Nanobody substitutions against an SCP-2 sterol transfer family protein

A lone phenylalanine lies among three methionines at a largely helical site on the target, a bacterial SCP-2 sterol transfer family protein, shown here as what may be a single domain.

Target: MAVTCAEIFARMPEQFDAEVAGDWDAKVAYKIEGEGGGNWAMTVSNGSCSVAQGEVDDATATIITDCETWVGIAEGSVEPTTAFMTGKIRIEGNMADVMKAQKVIKRADA

Starting nanobody: DVQLQESGGGLVQAGGSLRLSCAASGSLDDFLIVGWWRQAPGKEREFVARIILGDTTELADSVKGRFTISIDSAENTLALQMNRLKPEDTAVYYCFAKGNGEYWGQGTQVTVSS

Folding the sequences together gives this model.
């Protein structure tokens, strides 16, 4: 019944918009704390997107949150800006890459 | 550590206009959200307006149509244009920036007389 964080990350490449990405190349790490969490990395290269589980040492930006928040964003029940403002999402590294990563992955609207 | 400094506050009659400015010691382009909050005496600090960098501008319902928020990247300043001011807009206005850290200015007083 409930969508898991792993399922959300597995679907990310399907939601990737290559036109928005253009020639942007980056690796963005995701650290999902708590139950159902883990580490994932999104790699965007040559107009393609892949997502792998695991820690990486070459990401330019890291997004830190918990599974409940991440699922809520994906399902449209949590606003990303609100989550960021209240500390439910923390960001380290390159802010431009975080902003671009958000734009190249389309959320499912409710 | 980023320092934010507001200016442009003061006394104005109802219906008047003021323009607040916020200078930052670091680049405002390094933040995801920049904006303005205000706090009236005896009330909690409340949201006024913000820019989500590279995305959208949001305003509180109470100021839509009257206030405009903008960034001058060349001057590295955040501005709030306040038109058709009402006594209810009387407050200390705070500049705000959030990225990896969260930073607030010291505030500037805006007083709108009836």
């Amino acid at each position: 019944m409930a969508v898991t964080c792993a399922e959300i990350f597995a679907r990310m490449p399907e939601q990737f918009d290559a036109e928005v990405a253009g020639d942007w190349d980056a690796k963005v790490a995701y650290k999902i704390e708590g139950e159902g969490g883990g580490n994932w990395a999104m790699t965007v290269s040559n107009g393609s997107c892949s997502v792998a589980q695991g820690e990486v040492d070459d990401a330019t930006a890291t997004i830190i949150t918990d599974c409940e928040t991440w699922v809520g964003i994906a399902e449209g029940s949590v606003e990303p800006t609100t989550a960021f403002m209240t500390g439910k999402i923390r960001i380290e590294g390159n802010m431009a890459d975080v902003m671009k990563a958000q734009k190249v992955i389309k959320r499912a609207d409710a | 550590d980023v320092q934010l400094q507001e200016s442009g506050g003061g006394l104005v009659q109802a219906g008047g206009s003021l323009r607040l400015s916020c200078a930052a010691s670091g680049s405002l382009d390094d933040f995801l959200i920049v904006g303005w909050w205000r706090q009236a005496p005896g009330k909690e600090r409340e949201f006024v307006a913000r820019i989500i960098l590279g995305d959208t501008t949001e305003l509180a319902d109470s100021v839509k149509g009257r206030f405009t928020i903008s960034i001058d990247s060349a001057e590295n300043t955040l501005a709030l244009q306040m038109n058709r001011l009402k006594p209810e807009d009387t407050a200390v206005y705070y500049c705000f920036a959030k990225g990896n850290g969260e930073y607030w200015g010291q505030g500037t007083q805006v007083t709108v007389s009836s």

Numbering runs sequentially along each chain, without an antibody scheme. Every structure and effect described here comes from computer prediction, and none is measured. Each mutant is made from, and compared with, the baseline, meaning the best design so far. The first baseline is the starting nanobody, which cannot be placed reliably on the target.

1. Do Ile33 to Phe in CDR1 and Leu53 to Phe in CDR2 give the target a stronger predicted partner? Result: No, a weaker one. Neither this mutant nor the baseline settles into a credible pose, so no contacts explain the difference. Both substitutions are dropped.

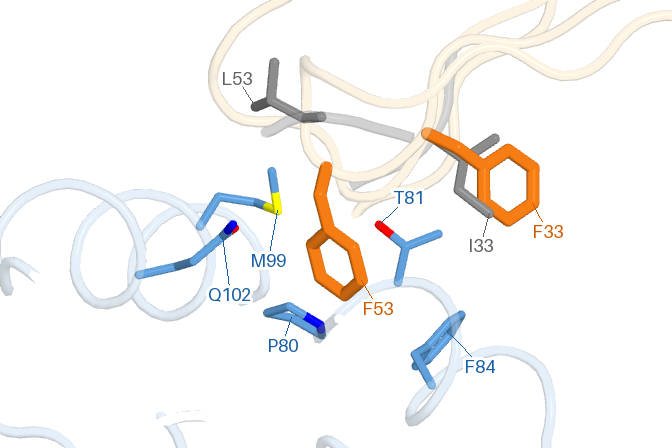
Ile33 to Phe and Leu53 to Phe near target Thr81, Phe84 and Met99, with old side chains in gray, new ones in orange and target residues in blue. In every panel, a dashed line is a polar contact in that particular model; some don't hold up in repeat predictions, and the text doesn't count them.

2. If we introduce Lys98 to Ser in CDR3, should we expect the binder to improve? Result: Yes, improvement is expected. A pose emerges in which binder Asn100 hydrogen-bonds to the backbone of target Gly93 and Met95, and binder Leu53 rests against target Phe84. Ser98 itself makes no lasting contact, so its effect is probably indirect. This mutant becomes the baseline.

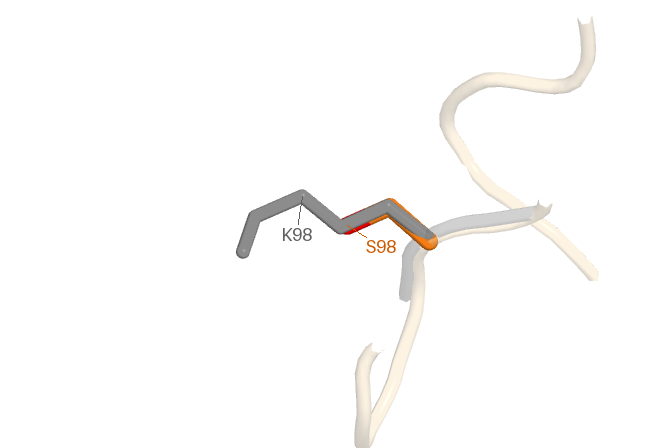
Lys98 to Ser, with no target residue close enough to draw.

3. Is the mutant with Ser98 to Lys and Asn100 to Ser, both in CDR3, predicted to bind worse? Result: No, better. The pose shifts, and the restored Lys98 lies against target Phe84 and hydrogen-bonds to the backbone of Phe84 and Met85. Ser100 gives up the asparagine's hydrogen bonds and only grazes the target. Binder Ile33 gains target Met85, Leu53 moves from target Phe84 to Met95, and the Gly54 backbone bonds to target Lys103. Only Ser100 distinguishes this mutant from the start, so it may be what lets the lysine settle. Both substitutions are kept.

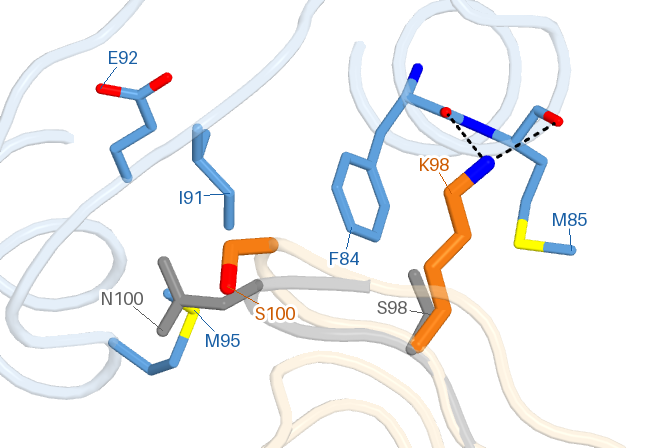
Ser98 to Lys and Asn100 to Ser beside target Phe84, Met85, Ile91, Glu92 and Met95.

4. Before ordering Asp30 to Ile in CDR1, should we expect it to hurt binding? Result: Yes, predicted binding suffers badly. The mutant has no dependable pose, although Asp30 only brushes target Met95. So light a contact does not explain the loss; perhaps the aspartate supports the loop's shape. Asp30 stays.

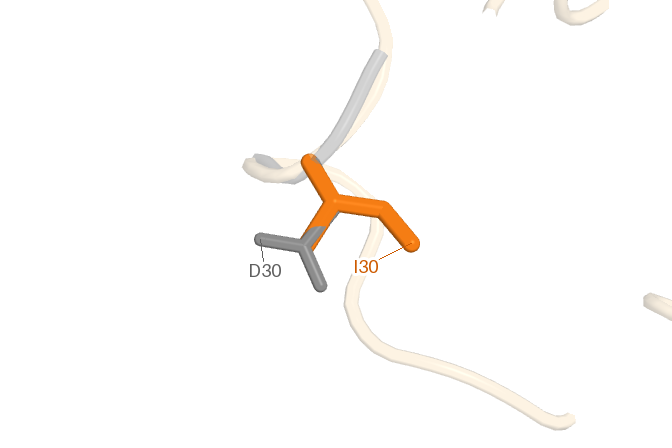
Asp30 to Ile laid onto the baseline pose, with no target residue close enough to draw.

5. Are Asp30 to Tyr in CDR1 and Ile52 to Asn in CDR2 a help, a hindrance or neither for predicted binding? Result: A large hindrance. The pose is no longer trustworthy. Ile52 sits against target Thr81 and Met99, where a polar amide may fit poorly, but losing Asp30 could also account for the decline. Neither is kept.

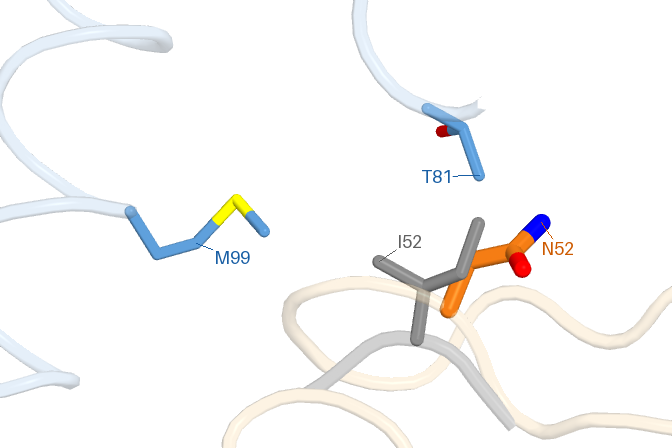
Ile52 to Asn laid onto the baseline pose beside target Thr81 and Met99.

6. Does Ile33 to Gly in CDR1 make a stronger partner in the prediction? Result: No, a much weaker one. Ile33 covers target Phe84 and Met85, and without its side chain the binder cannot be placed with confidence. Glycine probably leaves a hydrophobic gap and may also loosen the backbone. Ile33 stays.

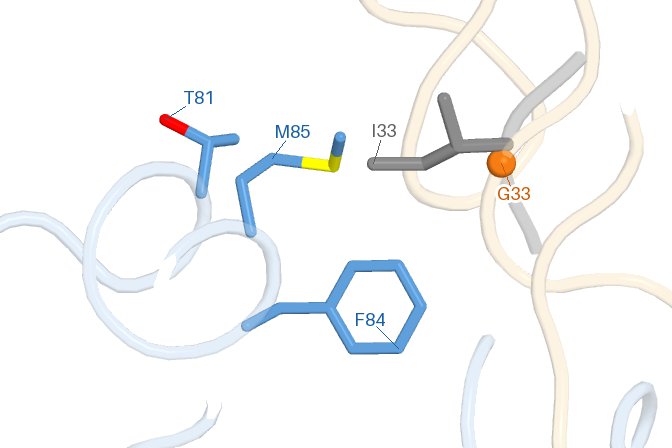
Ile33 to Gly beside target Thr81, Phe84 and Met85.

7. With Arg50 to Tyr in CDR2, should we expect improvement? Result: No, expect no meaningful change. Arg50 only skims target Thr81 and Met85, whereas the tyrosine ring presses against Thr81. Meanwhile binder Leu32 loses its packing with target Met95, which may offset the gain. The baseline stands.

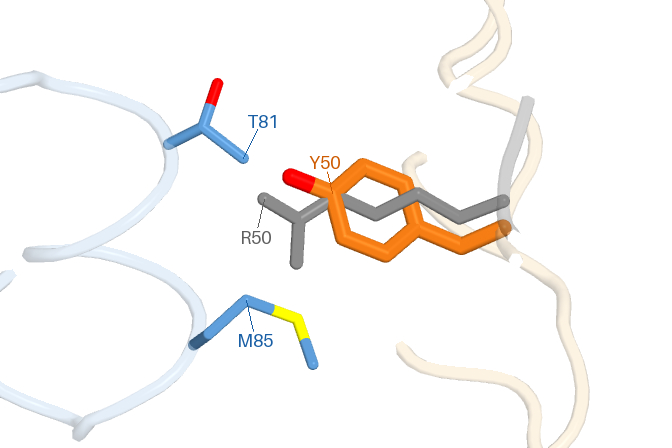
Arg50 to Tyr beside target Thr81 and Met85.

8. Is the mutant with Ile52 to Leu and Leu53 to Asp, both in CDR2, a worse binder in the model? Result: Yes, far worse. Leu52 keeps target Thr81 but loses Met99, and Asp53 trades packing against target Met95 for a hydrogen bond to Gln102. Binder Leu32 gains target Val98, and an Asp55 salt bridge replaces the Gly54 backbone bond to target Lys103. These gains apparently cannot repay the lost methionine contacts, and the pair is discarded.

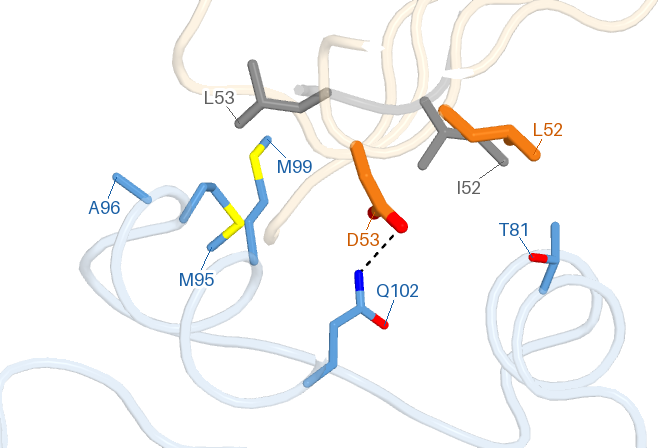
Ile52 to Leu and Leu53 to Asp among target Thr81, Met95, Met99 and Gln102.

9. Would ordering Arg50 to Trp in CDR2 cost us predicted binding? Result: No, it actually helps. The indole lies against both target Thr81 and Met85, which arginine only skims and of which tyrosine engages just Thr81. The broader ring seems to span the two, outweighing the loss of the bond from the binder's Gly54 backbone to target Lys103. Trp50 joins the baseline.

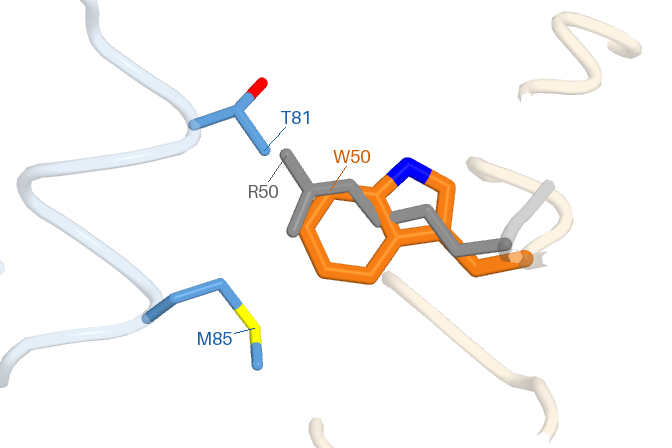
Arg50 to Trp beside target Thr81 and Met85.

10. What is the computed verdict on Asp30 to Tyr in CDR1 with Trp50 to His in CDR2? Result: A major hindrance. Tyr30 brushes target Met95 just as the aspartate does, while His50 loses target Met85 and hardly reaches Thr81. The smaller, more polar ring probably covers too little, though the change at position 30 may share the blame. Both are dropped.

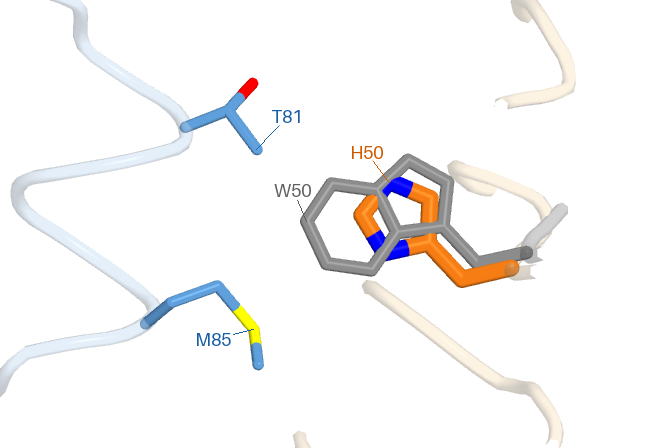
Trp50 to His beside target Thr81 and Met85.

11. Do Trp50 to Arg in CDR2 and Gly99 to Ser in CDR3 give the target a stronger modelled partner? Result: No, a far weaker one. Tryptophan's cover of target Thr81 and Met85 goes, and no reliable pose remains. An earlier baseline holds a pose with Arg50 and differs only in having Gly99, so the serine also appears costly. That glycine lies close to target Phe84, Ile91 and Met95, perhaps with little room to spare. The baseline stands.

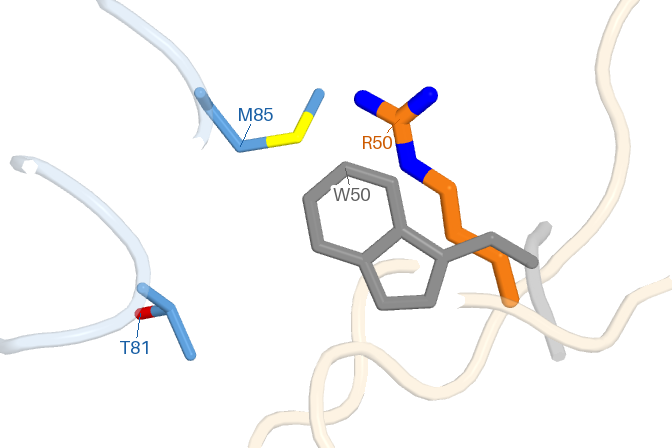
Trp50 to Arg beside target Thr81 and Met85.

12. If we introduce Gly99 to Phe and Ser100 to Tyr in CDR3, should the binder improve? Result: No, expect a steep decline. The two small residues lightly touch the target around Ile91 and Met95, and with rings in their place the pose becomes uncertain. Crowding is plausible, though either substitution could be responsible. Neither is kept.

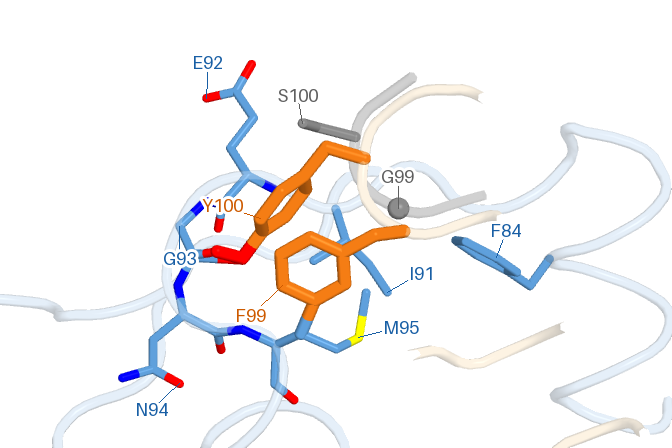
Gly99 to Phe and Ser100 to Tyr near target Phe84, Ile91, Glu92 and Met95.

13. Is the mutant with Leu32 to Phe in CDR1 and Leu53 to Phe in CDR2 predicted to bind worse? Result: Yes, much worse. Phe32 retains the leucine's contacts with target Phe84, Ile91, Met95 and Met99 and adds Val98. Phe53 keeps target Met95 but exchanges Met99 for Ala96. The contacts do not clearly explain so large a fall, although the only other mutant with Phe53 also declines. Both are dropped.

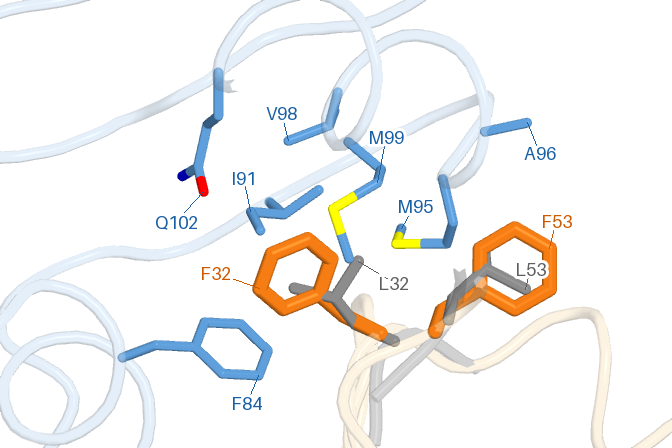
Leu32 to Phe and Leu53 to Phe among target Phe84, Ile91, Met95, Ala96, Val98 and Met99.

14. Before Asp30 to Asn in CDR1 and Gly99 to Ser in CDR3 go on the order sheet, do they hurt predicted binding? Result: Yes, it suffers greatly. Asn30 still just brushes target Met95. Ser99 presses more closely against that methionine than glycine does, but binder Lys98 loses its hydrogen bonds to the backbone of target Phe84 and Met85. The serine may push the loop out of place, though its effect is not separated from that of Asn30. The baseline stands.

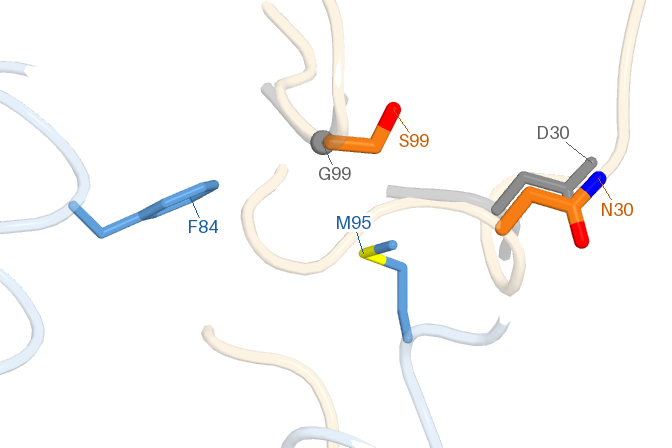
Asp30 to Asn and Gly99 to Ser near target Phe84 and Met95.

15. Do Leu53 to Ile in CDR2 and Lys98 to Tyr in CDR3 help or hinder the modelled binding? Result: They hinder it severely. No convincing pose survives. Tyrosine probably cannot reproduce the lysine's bonds to the backbone of target Phe84 and Met85, and isoleucine's different branching may disturb the fit against target Met95 and Met99. Neither is kept.

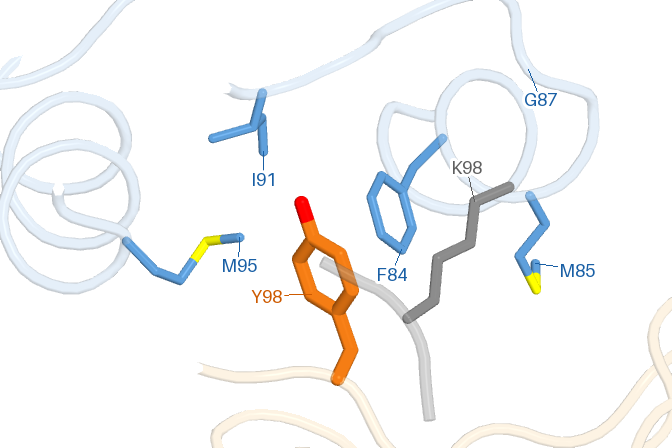
Lys98 to Tyr near target Phe84, Met85 and Gly87.

16. Do Phe31 to Tyr in CDR1 and Lys98 to Ile in CDR3 yield a stronger predicted partner? Result: No, a far weaker one. The binder's placement is again unreliable. Phe31 has only a glancing contact with target Met95, whereas Lys98 hydrogen-bonds to the target backbone, which an isoleucine side chain cannot do. That makes position 98 the likelier cause, without clearing Tyr31. Both are dropped.

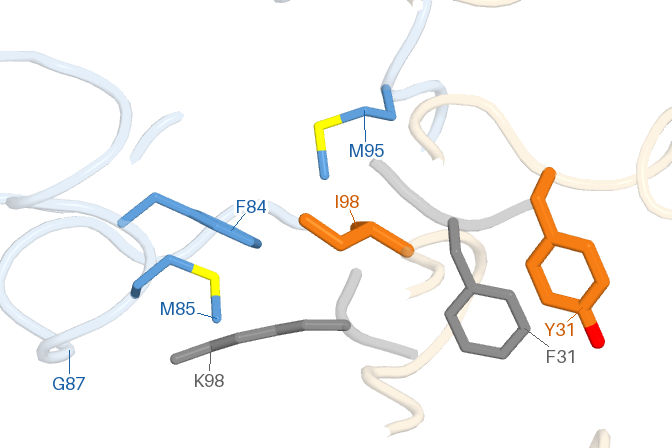
Phe31 to Tyr and Lys98 to Ile near target Phe84, Met85, Gly87 and Met95.

17. If we introduce Leu32 to Tyr in CDR1 and Gly54 to Asp in CDR2, should we expect a better binder? Result: Yes, improvement is expected. Tyr32 keeps target Phe84, Ile91 and Met99 and exchanges Met95 for Val98. Where glycine merely approaches target Lys103, Asp54 forms a salt bridge with it and also rests against Met99, which binder Ile52 releases. The ring and the charge pair are both plausible contributors, and both enter the baseline.

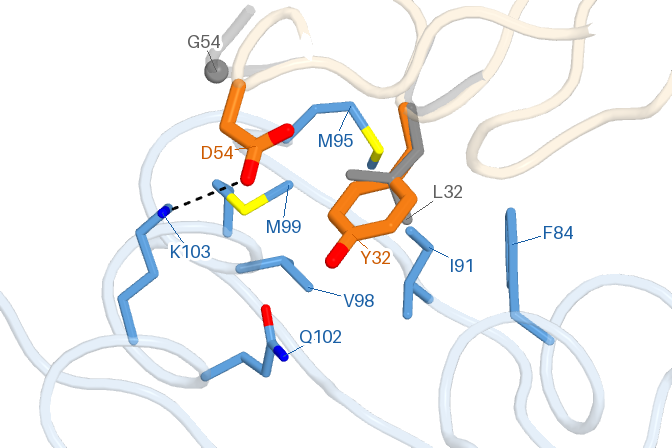
Leu32 to Tyr and Gly54 to Asp among target Phe84, Ile91, Val98, Met99 and Lys103.

18. Is the mutant with Thr57 to Ile in CDR2 and Phe96 to Met in CDR3 worse in predicted binding? Result: No, it is better. Position 57 has no persistent target contact before or after, and Met96 lies against target Met85 as the phenylalanine does. A flexible methionine might fit more comfortably, but the contacts do not explain the gain. Both are kept.

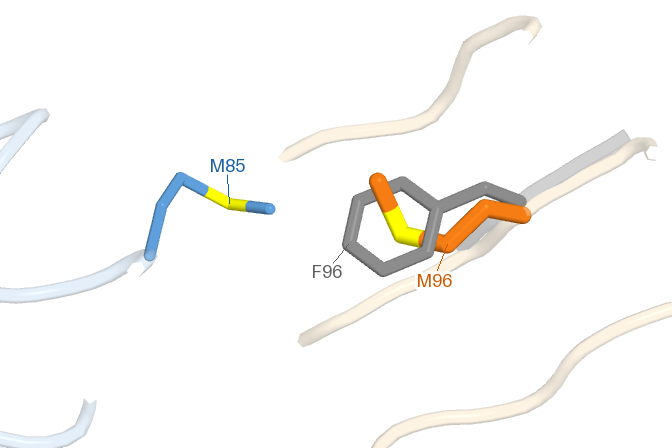
Phe96 to Met beside target Met85.

That last mutant is the best design overall, with a confidently modelled interface and far better predicted binding than the start. It carries Leu32 to Tyr, Arg50 to Trp, Gly54 to Asp, Thr57 to Ile, Phe96 to Met and Asn100 to Ser.

Final nanobody: DVQLQESGGGLVQAGGSLRLSCAASGSLDDFYIVGWWRQAPGKEREFVAWIILDDTIELADSVKGRFTISIDSAENTLALQMNRLKPEDTAVYYCMAKGSGEYWGQGTQVTVSS

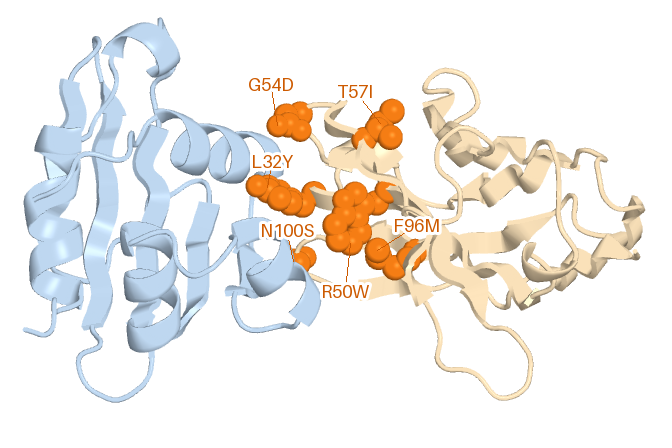
The final complex, with the target pale blue, the binder pale orange and the side chains that differ from the start as orange spheres.

What does this target want from a binder? The predictions favor hydrophobic cover for its phenylalanine and methionines. In the final model, binder Tyr32 spans target Phe84, Ile91, Met95, Val98 and Met99 and hydrogen-bonds to Gln102. Binder Ile33, framework Trp37, Trp50 and Met96 surround target Met85, with the broad Trp50 ring also reaching Thr81. Aliphatic side chains suit binder positions 52 and 53, where Ile52 meets target Thr81 and Leu53 meets Met95, Ala96 and Met99.

The predictions also favor well-placed charges: binder Lys98 bonding to the backbone of target Phe84 and Met85, and binder Asp54 pairing with target Lys103. Small residues suit the binder's CDR3 tip, with glycine at 99 and serine at 100 beside target Glu92.

They disfavor stripping the side chain from binder position 33 or replacing Asp30, despite its slight contact. On the less certain evidence of paired substitutions, they also disfavor polar residues at 52 or 53, phenylalanine at 53, tyrosine or isoleucine at 98, and anything larger than glycine at 99.